User: The target is the type I-E CRISPR-associated protein Cse2/CasB from Streptomycetaceae.

Target sequence: MTITPTMTGADASQPRRDRGPAAERLPDHRLVAHATGRYIARIQPQYLSNTSSAVAELARLRRGAGKRVHQVQDLWGIGGTEELARLLDGRDEFIRPAFAEEAVFLASTLWALHQQSCRDAGMHDRRQNLGGAVRTLIRLKGASAEDEEDSPLRKRLVRAGTAESLDSVAVRLREIVLLLRGAREPLDYARLAGQLYRWQHRPDRAGVQREWGREFHLAAVTGKGRPGSVHDTGDTGKAGDAVDRALTPDEEYGGYAAGE

Starting nanobody, numbered sequentially along the chain: DVQLQESGGGLVQAGGSLRLSCAASGSTSDIFIRGWWRQAPGKEREFVARIIDGAYINLADSVKGRFTISIDSAENTLALQMNRLKPEDTAVYYCFADDYHDYWGQGTQVTVSS

Backbone model:
Amino acid sequence: MTITPTMTGADASQPRRDRGPAAERLPDHRLVAHATGRYIARIQPQYLSNTSSAVAELARLRRGAGKRVHQVQDLWGIGGTEELARLLDGRDEFIRPAFAEEAVFLASTLWALHQQSCRDAGMHDRRQNLGGAVRTLIRLKGASAEDEEDSPLRKRLVRAGTAESLDSVAVRLREIVLLLRGAREPLDYARLAGQLYRWQHRPDRAGVQREWGREFHLAAVTGKGRPGSVHDTGDTGKAGDAVDRALTPDEEYGGYAAGE
Amino acid sequence: DVQLQESGGGLVQAGGSLRLSCAASGSTSDIFIRGWWRQAPGKEREFVARIIDGAYINLADSVKGRFTISIDSAENTLALQMNRLKPEDTAVYYCFADDYHDYWGQGTQVTVSS
Repeated sequence: MTITPTMTGADASQPRRDRGPAAERLPDHRLVAHATGRYIARIQPQYLSNTSSAVAELARLRRGAGKRVHQVQDLWGIGGTEELARLLDGRDEFIRPAFAEEAVFLASTLWALHQQSCRDAGMHDRRQNLGGAVRTLIRLKGASAEDEEDSPLRKRLVRAGTAESLDSVAVRLREIVLLLRGAREPLDYARLAGQLYRWQHRPDRAGVQREWGREFHLAAVTGKGRPGSVHDTGDTGKAGDAVDRALTPDEEYGGYAAGE
Repeated sequence: DVQLQESGGGLVQAGGSLRLSCAASGSTSDIFIRGWWRQAPGKEREFVARIIDGAYINLADSVKGRFTISIDSAENTLALQMNRLKPEDTAVYYCFADDYHDYWGQGTQVTVSS
């Protein structure tokens, strides 16, 4: 009887280092999101209470919105970078520290731009993702549910995700954030920071684009998370029925179906 | 807010075992880090063990191979199994949680006699 070697017969002699459990490696984008969230959770309430140091700190951060870390050296040490360093304490390695710094910085500075001049509500809110926020903007301008898929604002979201560089992403996100500020619509900046970390790694970029598209699509289906109040969405009754039959996530995961 | 309550501390002989528990209550669904720190008399509080994002475990070098950390999701409790205890493990053990803010328990005394 031929003893068929295991499919890894040549591999059996190799070190097992690369085969260590993937679960031992903490996903860095989770740390980036958490560091950003901790920073904003500390500063946002102080800003809403008109604490002078928080007001000054937001003013410094706003000058960095839409820029890269190296362009605004007077912002080093604020905007979540200290929180990121603390979370990394005790780790043997940090895979992409520059990506983490850029993501925390970009999210924090965009938050500061968004929060500026609003003293009665936090513009960072865990309950609103980027795609959902864009859909809310479209509905506030009076678009019907069917017209929301063709909206110039949806196209703006797509252009942000398909930019060729982080600099272009930053500029295009700033445009969306200014619209959110004008409408006083909040955004989860911790989630955004994690997505910006992933976007910088080219193999993960399409996944982020798809995630933003799915966020946009799911906001339409769930009726903004208010199933008992269907008239709030303008889609009377359909959201409930769609949940029954249409939510088979295997074929409808947001983003456009284009797989690009 | 998160509230943390430790239990299971006490006196044990060197080489013995002890299991600490920490019950969490309040708004616990978003806790990112759960762990144990300890403070011996006259020393700074030091890291012992933590679970990050519900899955990723770090242990201090001084306790690796002797201590095990775990979460019981159904009872929302964090546990620290301490085996082969040494006199230098004598300390007040504090439960810790991070949900954008730091939350600490009151501490439980562990005393390891020679």

Advisor: All structures and effects on binding here are computed from a model's assessment of the interface, not measured.

User: What does Phe32Tyr do in the binder's CDR1?

Advisor: This candidate is expected to be a much weaker binder than the starting design, our reference. Phe32 rests against the target's helical residues Arg30, Leu31 and His34, whereas tyrosine yields no reliable pose. The added hydroxyl may fit poorly there.

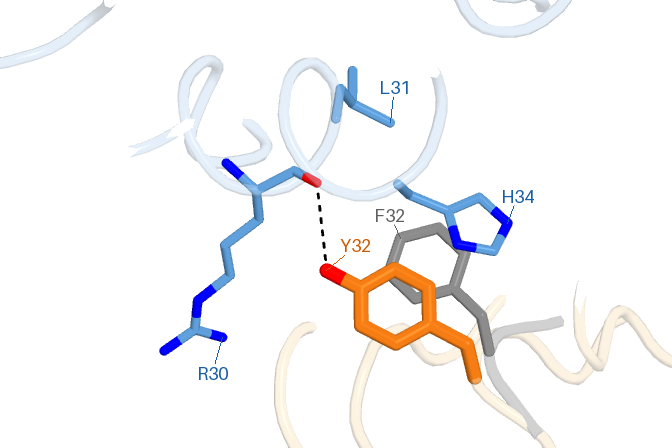
Phe32Tyr beside target Arg30, Leu31 and His34, with the old side chain gray, the new one orange and target residues blue. In every panel, a dashed line is a polar contact in that particular model; some don't hold up in repeat predictions, and the text doesn't count them.

User: And Phe32Ile?

Advisor: Again, a much weaker binder is expected, with no dependable pose. Isoleucine is hydrophobic too, but its branched shape probably cannot replace a flat ring against that helix.

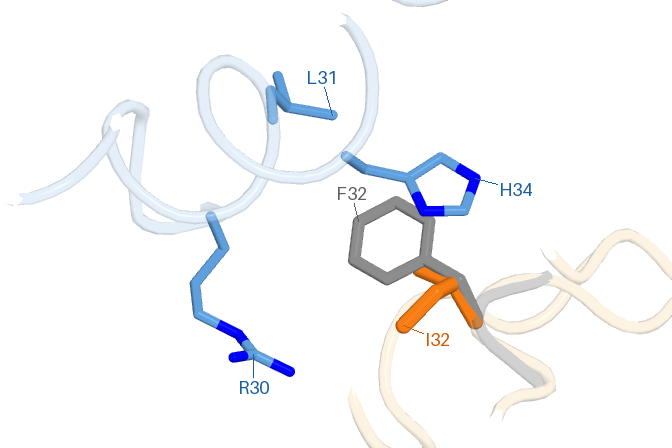
Phe32Ile with target Arg30, Leu31 and His34.

User: How does Tyr100Ser in CDR3 fare?

Advisor: It is expected to bind far more weakly. Tyr100 spreads across the target's His34, Gly37, Arg38, Ala41 and Arg126. Serine is presumably too small to cover that surface, and no convincing pose emerges.

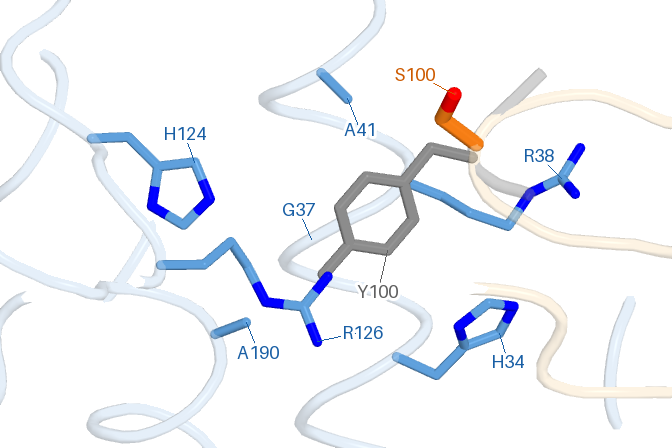
Position 100 in Tyr100Ser, near target His34, Gly37, Arg38, Ala41 and Arg126.

User: What about Ile52Leu in CDR2?

Advisor: The candidate is expected to be a stronger binder and becomes the reference. Both side chains touch the target's Leu26, but the pose moves. The binder's Phe32 now reaches Leu26 too, and its Arg50 gains a hydrogen bond to the backbone of target Leu87, while its Asp30 stops packing against target Arg126. Leucine's different branching may let the hydrophobic cluster around Leu26 settle better.

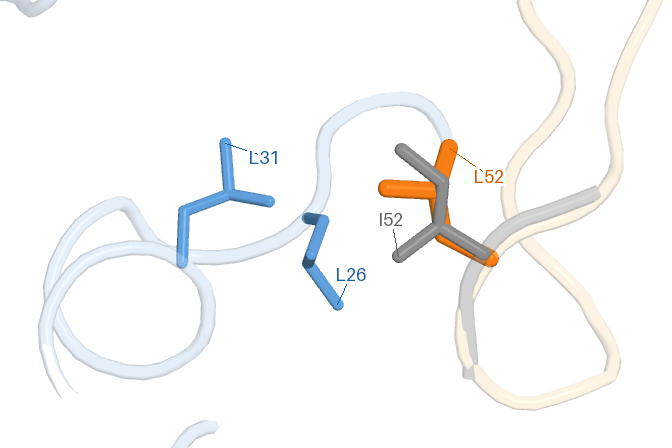
Ile52Leu alongside target Leu26 and Leu31.

User: With Leu52 in place, what does Ile33Met in CDR1 do?

Advisor: A weaker binder is expected, so Ile33 stays. Isoleucine only grazes the target's Leu87, and methionine makes no consistent contact. As the pose shifts, binder Asp99 gains a salt bridge to target Arg126, but binder Phe32 loses target Arg30. Ile33 may matter mainly by positioning its aromatic neighbor.

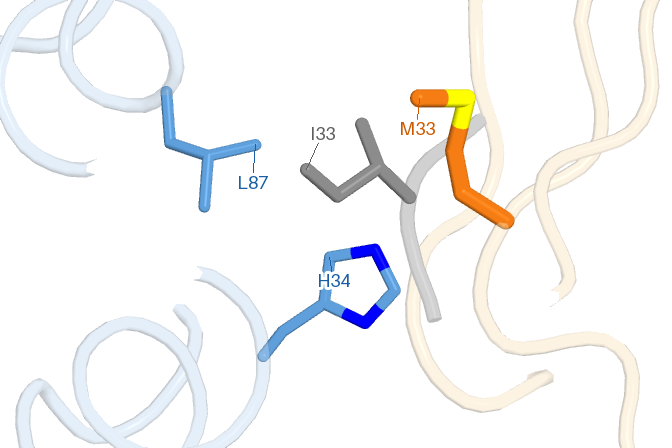
Ile33Met near target His34 and Leu87.

User: How about Arg50Asn in CDR2?

Advisor: This is expected to be a far weaker binder. Arg50 donates a hydrogen bond to the backbone of target Leu87, and with asparagine the complex cannot be placed reliably. The shorter, neutral side chain probably lacks the reach.

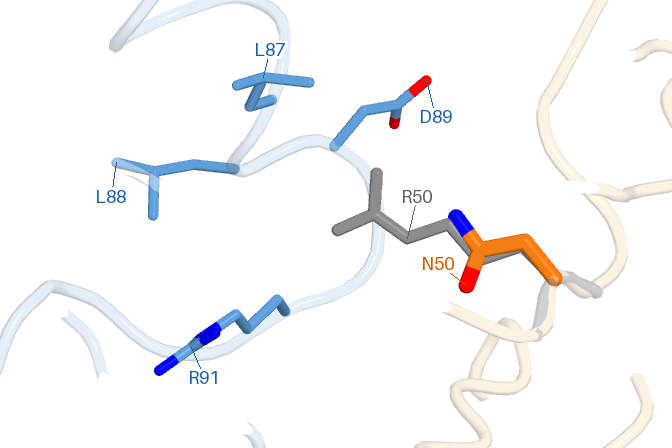
Arg50Asn with target Leu87, Leu88, Asp89 and Arg91.

User: What happens with Phe32Thr?

Advisor: Expect a much weaker binder. In the reference, Phe32 contacts the target's Leu26, Arg30 and His34, while threonine offers only a hydrogen bond to His34. In the altered pose, binder Ile33 meets His34 and binder Asn58 meets Leu26, but binder Tyr56 leaves target Glu24 and Arg25. A polar bond seems a poor trade for the ring's broad contact.

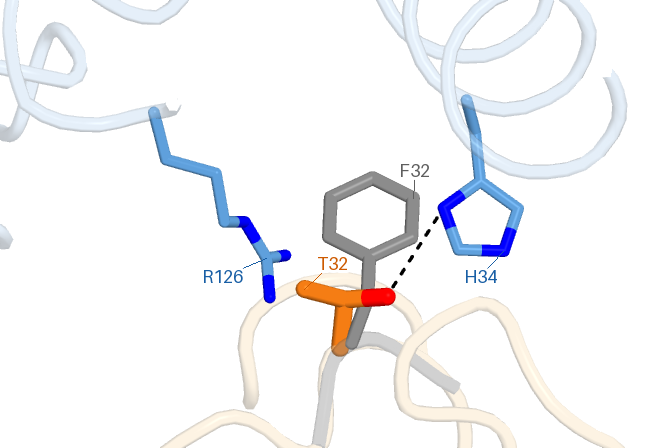
Phe32Thr shown with target His34 and Arg126.

User: And Asn58Glu in CDR2?

Advisor: The prediction is for a much weaker binder, without a trustworthy pose. Asn58 just brushes the target's Arg91, which might seem to invite a negative charge. That loop also carries Asp89 and Asp92, however, which could repel glutamate.

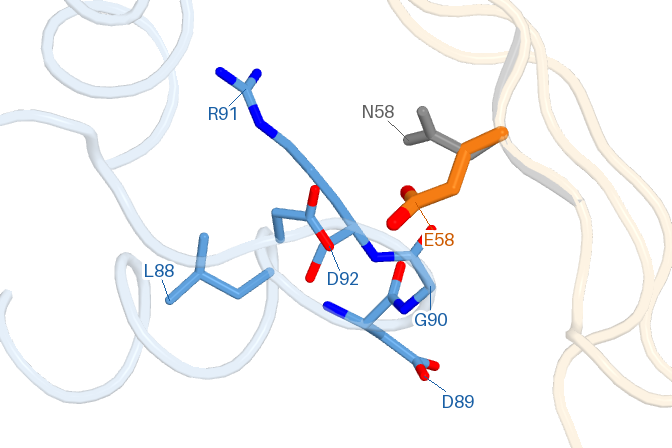
Asn58Glu beside the target stretch from Leu88 to Asp92.

User: What does Tyr100Asp do?

Advisor: It is expected to be a far weaker binder, and no pose can be assigned with confidence. Although the target's Arg38 and Arg126 border this site, a small acid apparently cannot replace the ring lying against them and the helix.

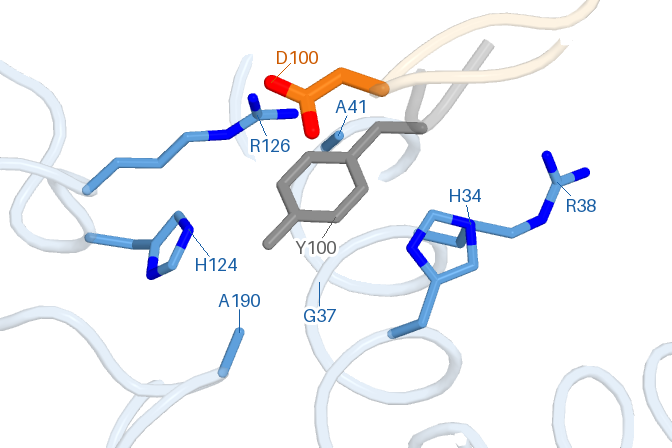
Tyr100Asp among target His34, Gly37, Arg38, Ala41 and Arg126.

User: How does Tyr100Met compare with the reference?

Advisor: Much weaker binding is expected here too. Methionine still touches the target's His34, Gly37 and Arg38 but misses Ala41 and Arg126, and the shifted pose separates binder Phe32 from target Arg30. A flexible chain seems to cover this patch less well than tyrosine.

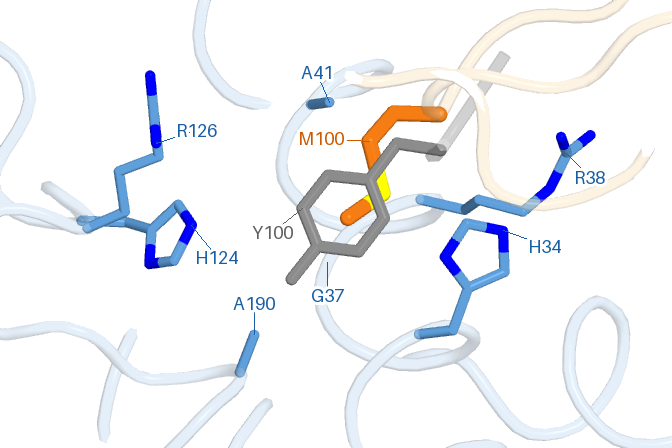
Tyr100Met with target His34, Gly37, Arg38, Ala41 and Arg126.

User: What about Asp99Asn in CDR3?

Advisor: This candidate is expected to be a stronger binder, and it takes over as the reference. Asp99 paired with target Arg126 in the starting design, but has no stable contact in the Leu52 design, and neither does asparagine. The pose adjusts and binder Tyr100 loses target Ala41, so the contacts do not explain the gain. Removing an unpaired charge between the binder's Asp98 and Asp102 may help the loop.

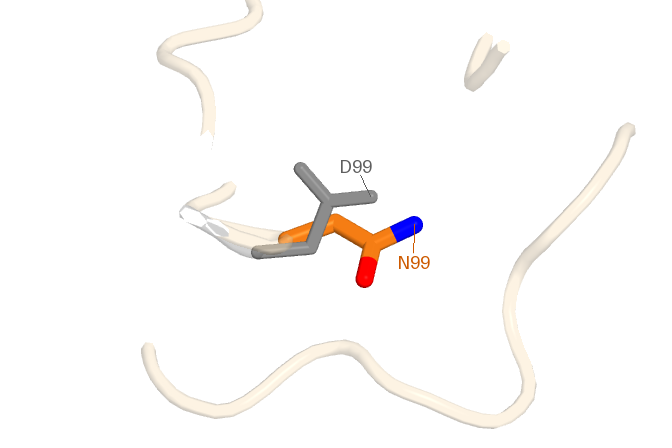
Asp99Asn, with no target residue close enough to be drawn.

User: With Leu52 and Asn99 carried forward, what does Phe32Pro do?

Advisor: A far weaker binder is expected. Proline keeps contact with the target's His34 but gives up Leu26 and Arg30. After the binder shifts, its Ile33 touches His34 and its Leu52 touches Arg30, yet its Tyr56 loses target Glu24 and Arg25, as with threonine. Proline likely fills too little space and may also distort CDR1.

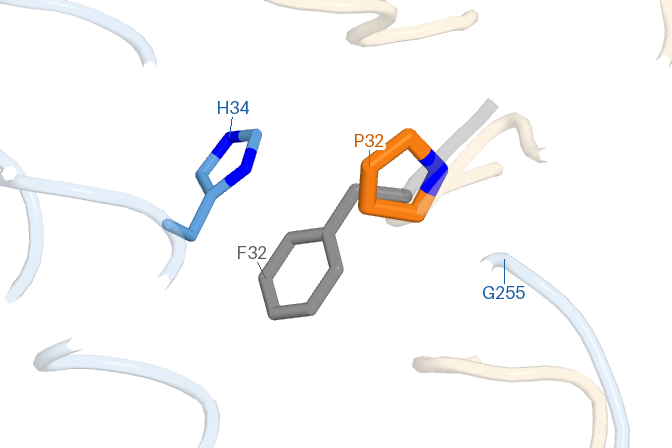
Phe32Pro with target His34 and Gly255.

User: And Ala55Arg in CDR2?

Advisor: The change is expected to make a stronger binder, giving a new reference. Alanine has no lasting contact, whereas arginine forms a salt bridge with the target's Glu24. The pose also shifts, bringing the binder's Arg50 and framework residue Phe47 against target Asp89, although binder Phe32 loses target Arg30. The long, positive side chain plausibly adds an anchor at the edge of the interface.

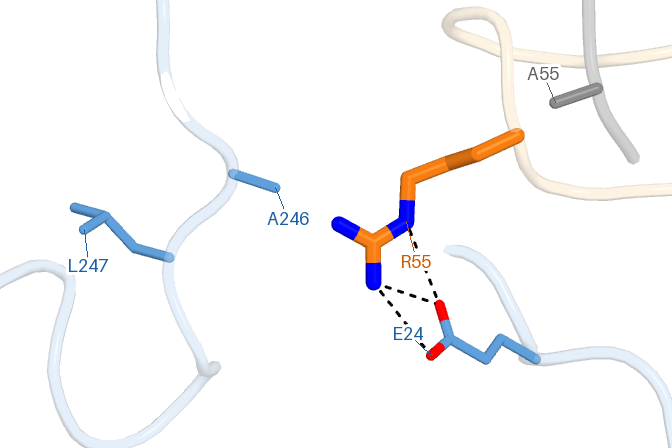
Ala55Arg near target Glu24, Ala246 and Leu247.

User: Adding Asp98Ser in CDR3 to that design, what do we get?

Advisor: It is expected to be a much weaker binder. Asp98 nestles against the target's His34 and Arg38, hydrogen bonding to the first and forming a salt bridge with the second. Serine manages only a hydrogen bond to Arg38. Binder Tyr100 regains target Ala41 as the pose moves, but binder Phe47 loses target Asp89 and Gly90, and binder Arg50 loses its bond to the Asp89 backbone. The carboxylate appears to steady the wider interface.

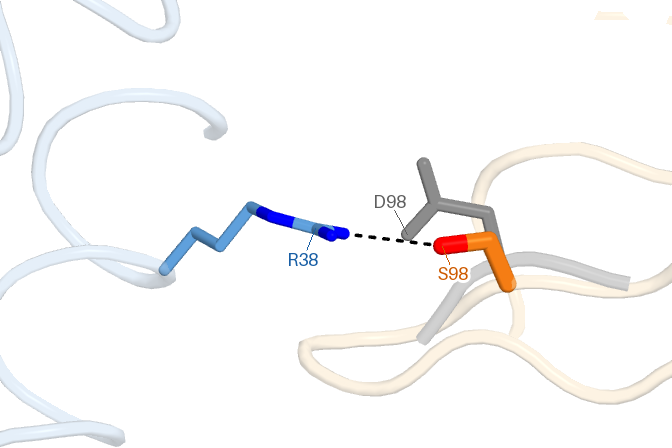
Asp98Ser next to target Arg38.

User: How about Asp98Gly?

Advisor: Far weaker binding is again expected. Glycine holds neither His34 nor Arg38 on the target. In the resulting pose, binder Phe32 and Tyr100 pick up target Leu31 and Ala41 respectively, but binder Phe47, Arg50 and Asn58 lose packing against target Asp89 or Gly90. Together with serine, this suggests that the acidic side chain is hard to spare.

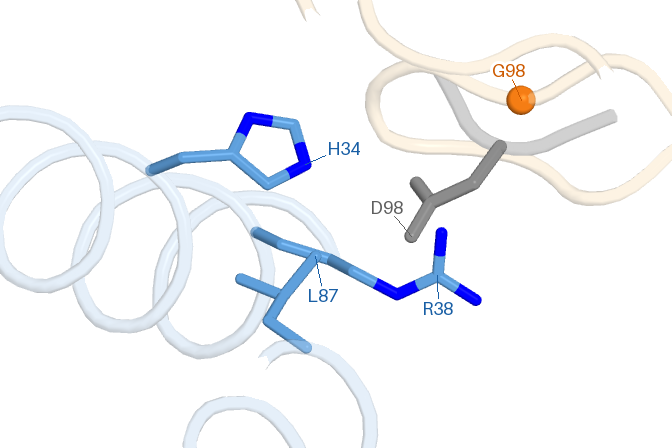
Asp98Gly with target His34, Arg38 and Leu87.

User: What does Tyr100Phe do?

Advisor: This candidate is expected to be a weaker binder, though by less than the other changes at this position. Phenylalanine keeps tyrosine's contacts with the target's His34, Gly37, Arg38 and Arg126. Still, the pose drifts: binder Arg50 loses its hold on target Asp89, and binder Phe47 leaves target Gly90. The ring seems to do most of the work, with the hydroxyl contributing in a way the local contacts do not reveal.

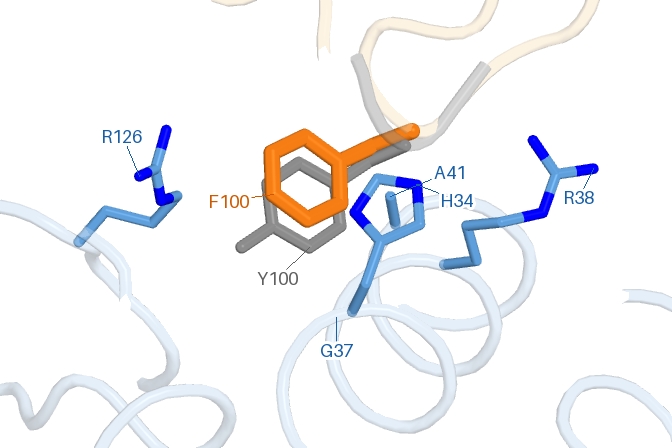
Tyr100Phe against target His34, Gly37, Arg38, Ala41 and Arg126.

User: Which design comes out best overall?

Advisor: The one combining Ile52Leu, Asp99Asn and Ala55Arg. It is expected to be a much stronger binder than the starting design, and its interface is predicted with confidence.

Its sequence: DVQLQESGGGLVQAGGSLRLSCAASGSTSDIFIRGWWRQAPGKEREFVARILDGRYINLADSVKGRFTISIDSAENTLALQMNRLKPEDTAVYYCFADNYHDYWGQGTQVTVSS

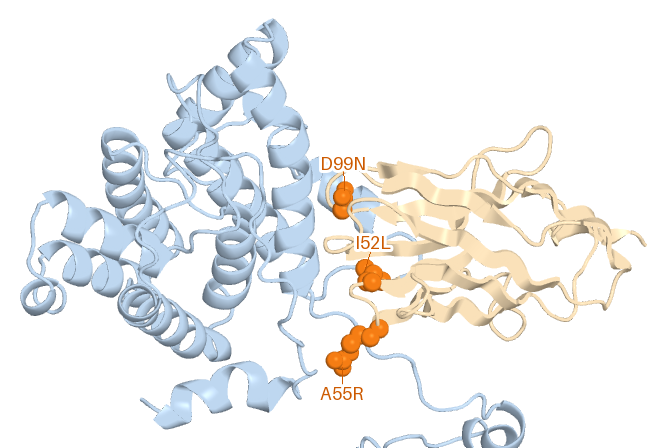
The whole final complex, with the target pale blue, the binder pale orange and side chains that differ from the start as orange spheres.

User: What does this target want from a binder?

Advisor: The predictions favor aromatic rings against the target helix carrying His34: phenylalanine at binder position 32, which also reaches target Leu26, and tyrosine at 100, lying over target Gly37, Arg38 and Arg126. They favor aspartate at 98 to engage target His34 and Arg38, and a long hydrogen bond donor, arginine, at 50 for the backbone of target Leu87 and Asp89. Around the target loop from Glu24 to Pro27, the preferred binder residues are Leu52 for hydrophobic packing and Arg55 for a salt bridge.

Binder Tyr56 also lies along that loop, and binder Asp30, Asp53 and Asp102 pair with target Arg126, Arg30 and Arg38 respectively, though no candidate tests these positions.

The predictions argue against giving up either ring, adding a hydroxyl at 32 or removing it at 100, shortening Arg50 or Asp98, and placing methionine at 33. They also favor choosing charges site by site: despite the target's many arginines, neutral asparagine is preferred to glutamate at binder position 58 and to aspartate at 99.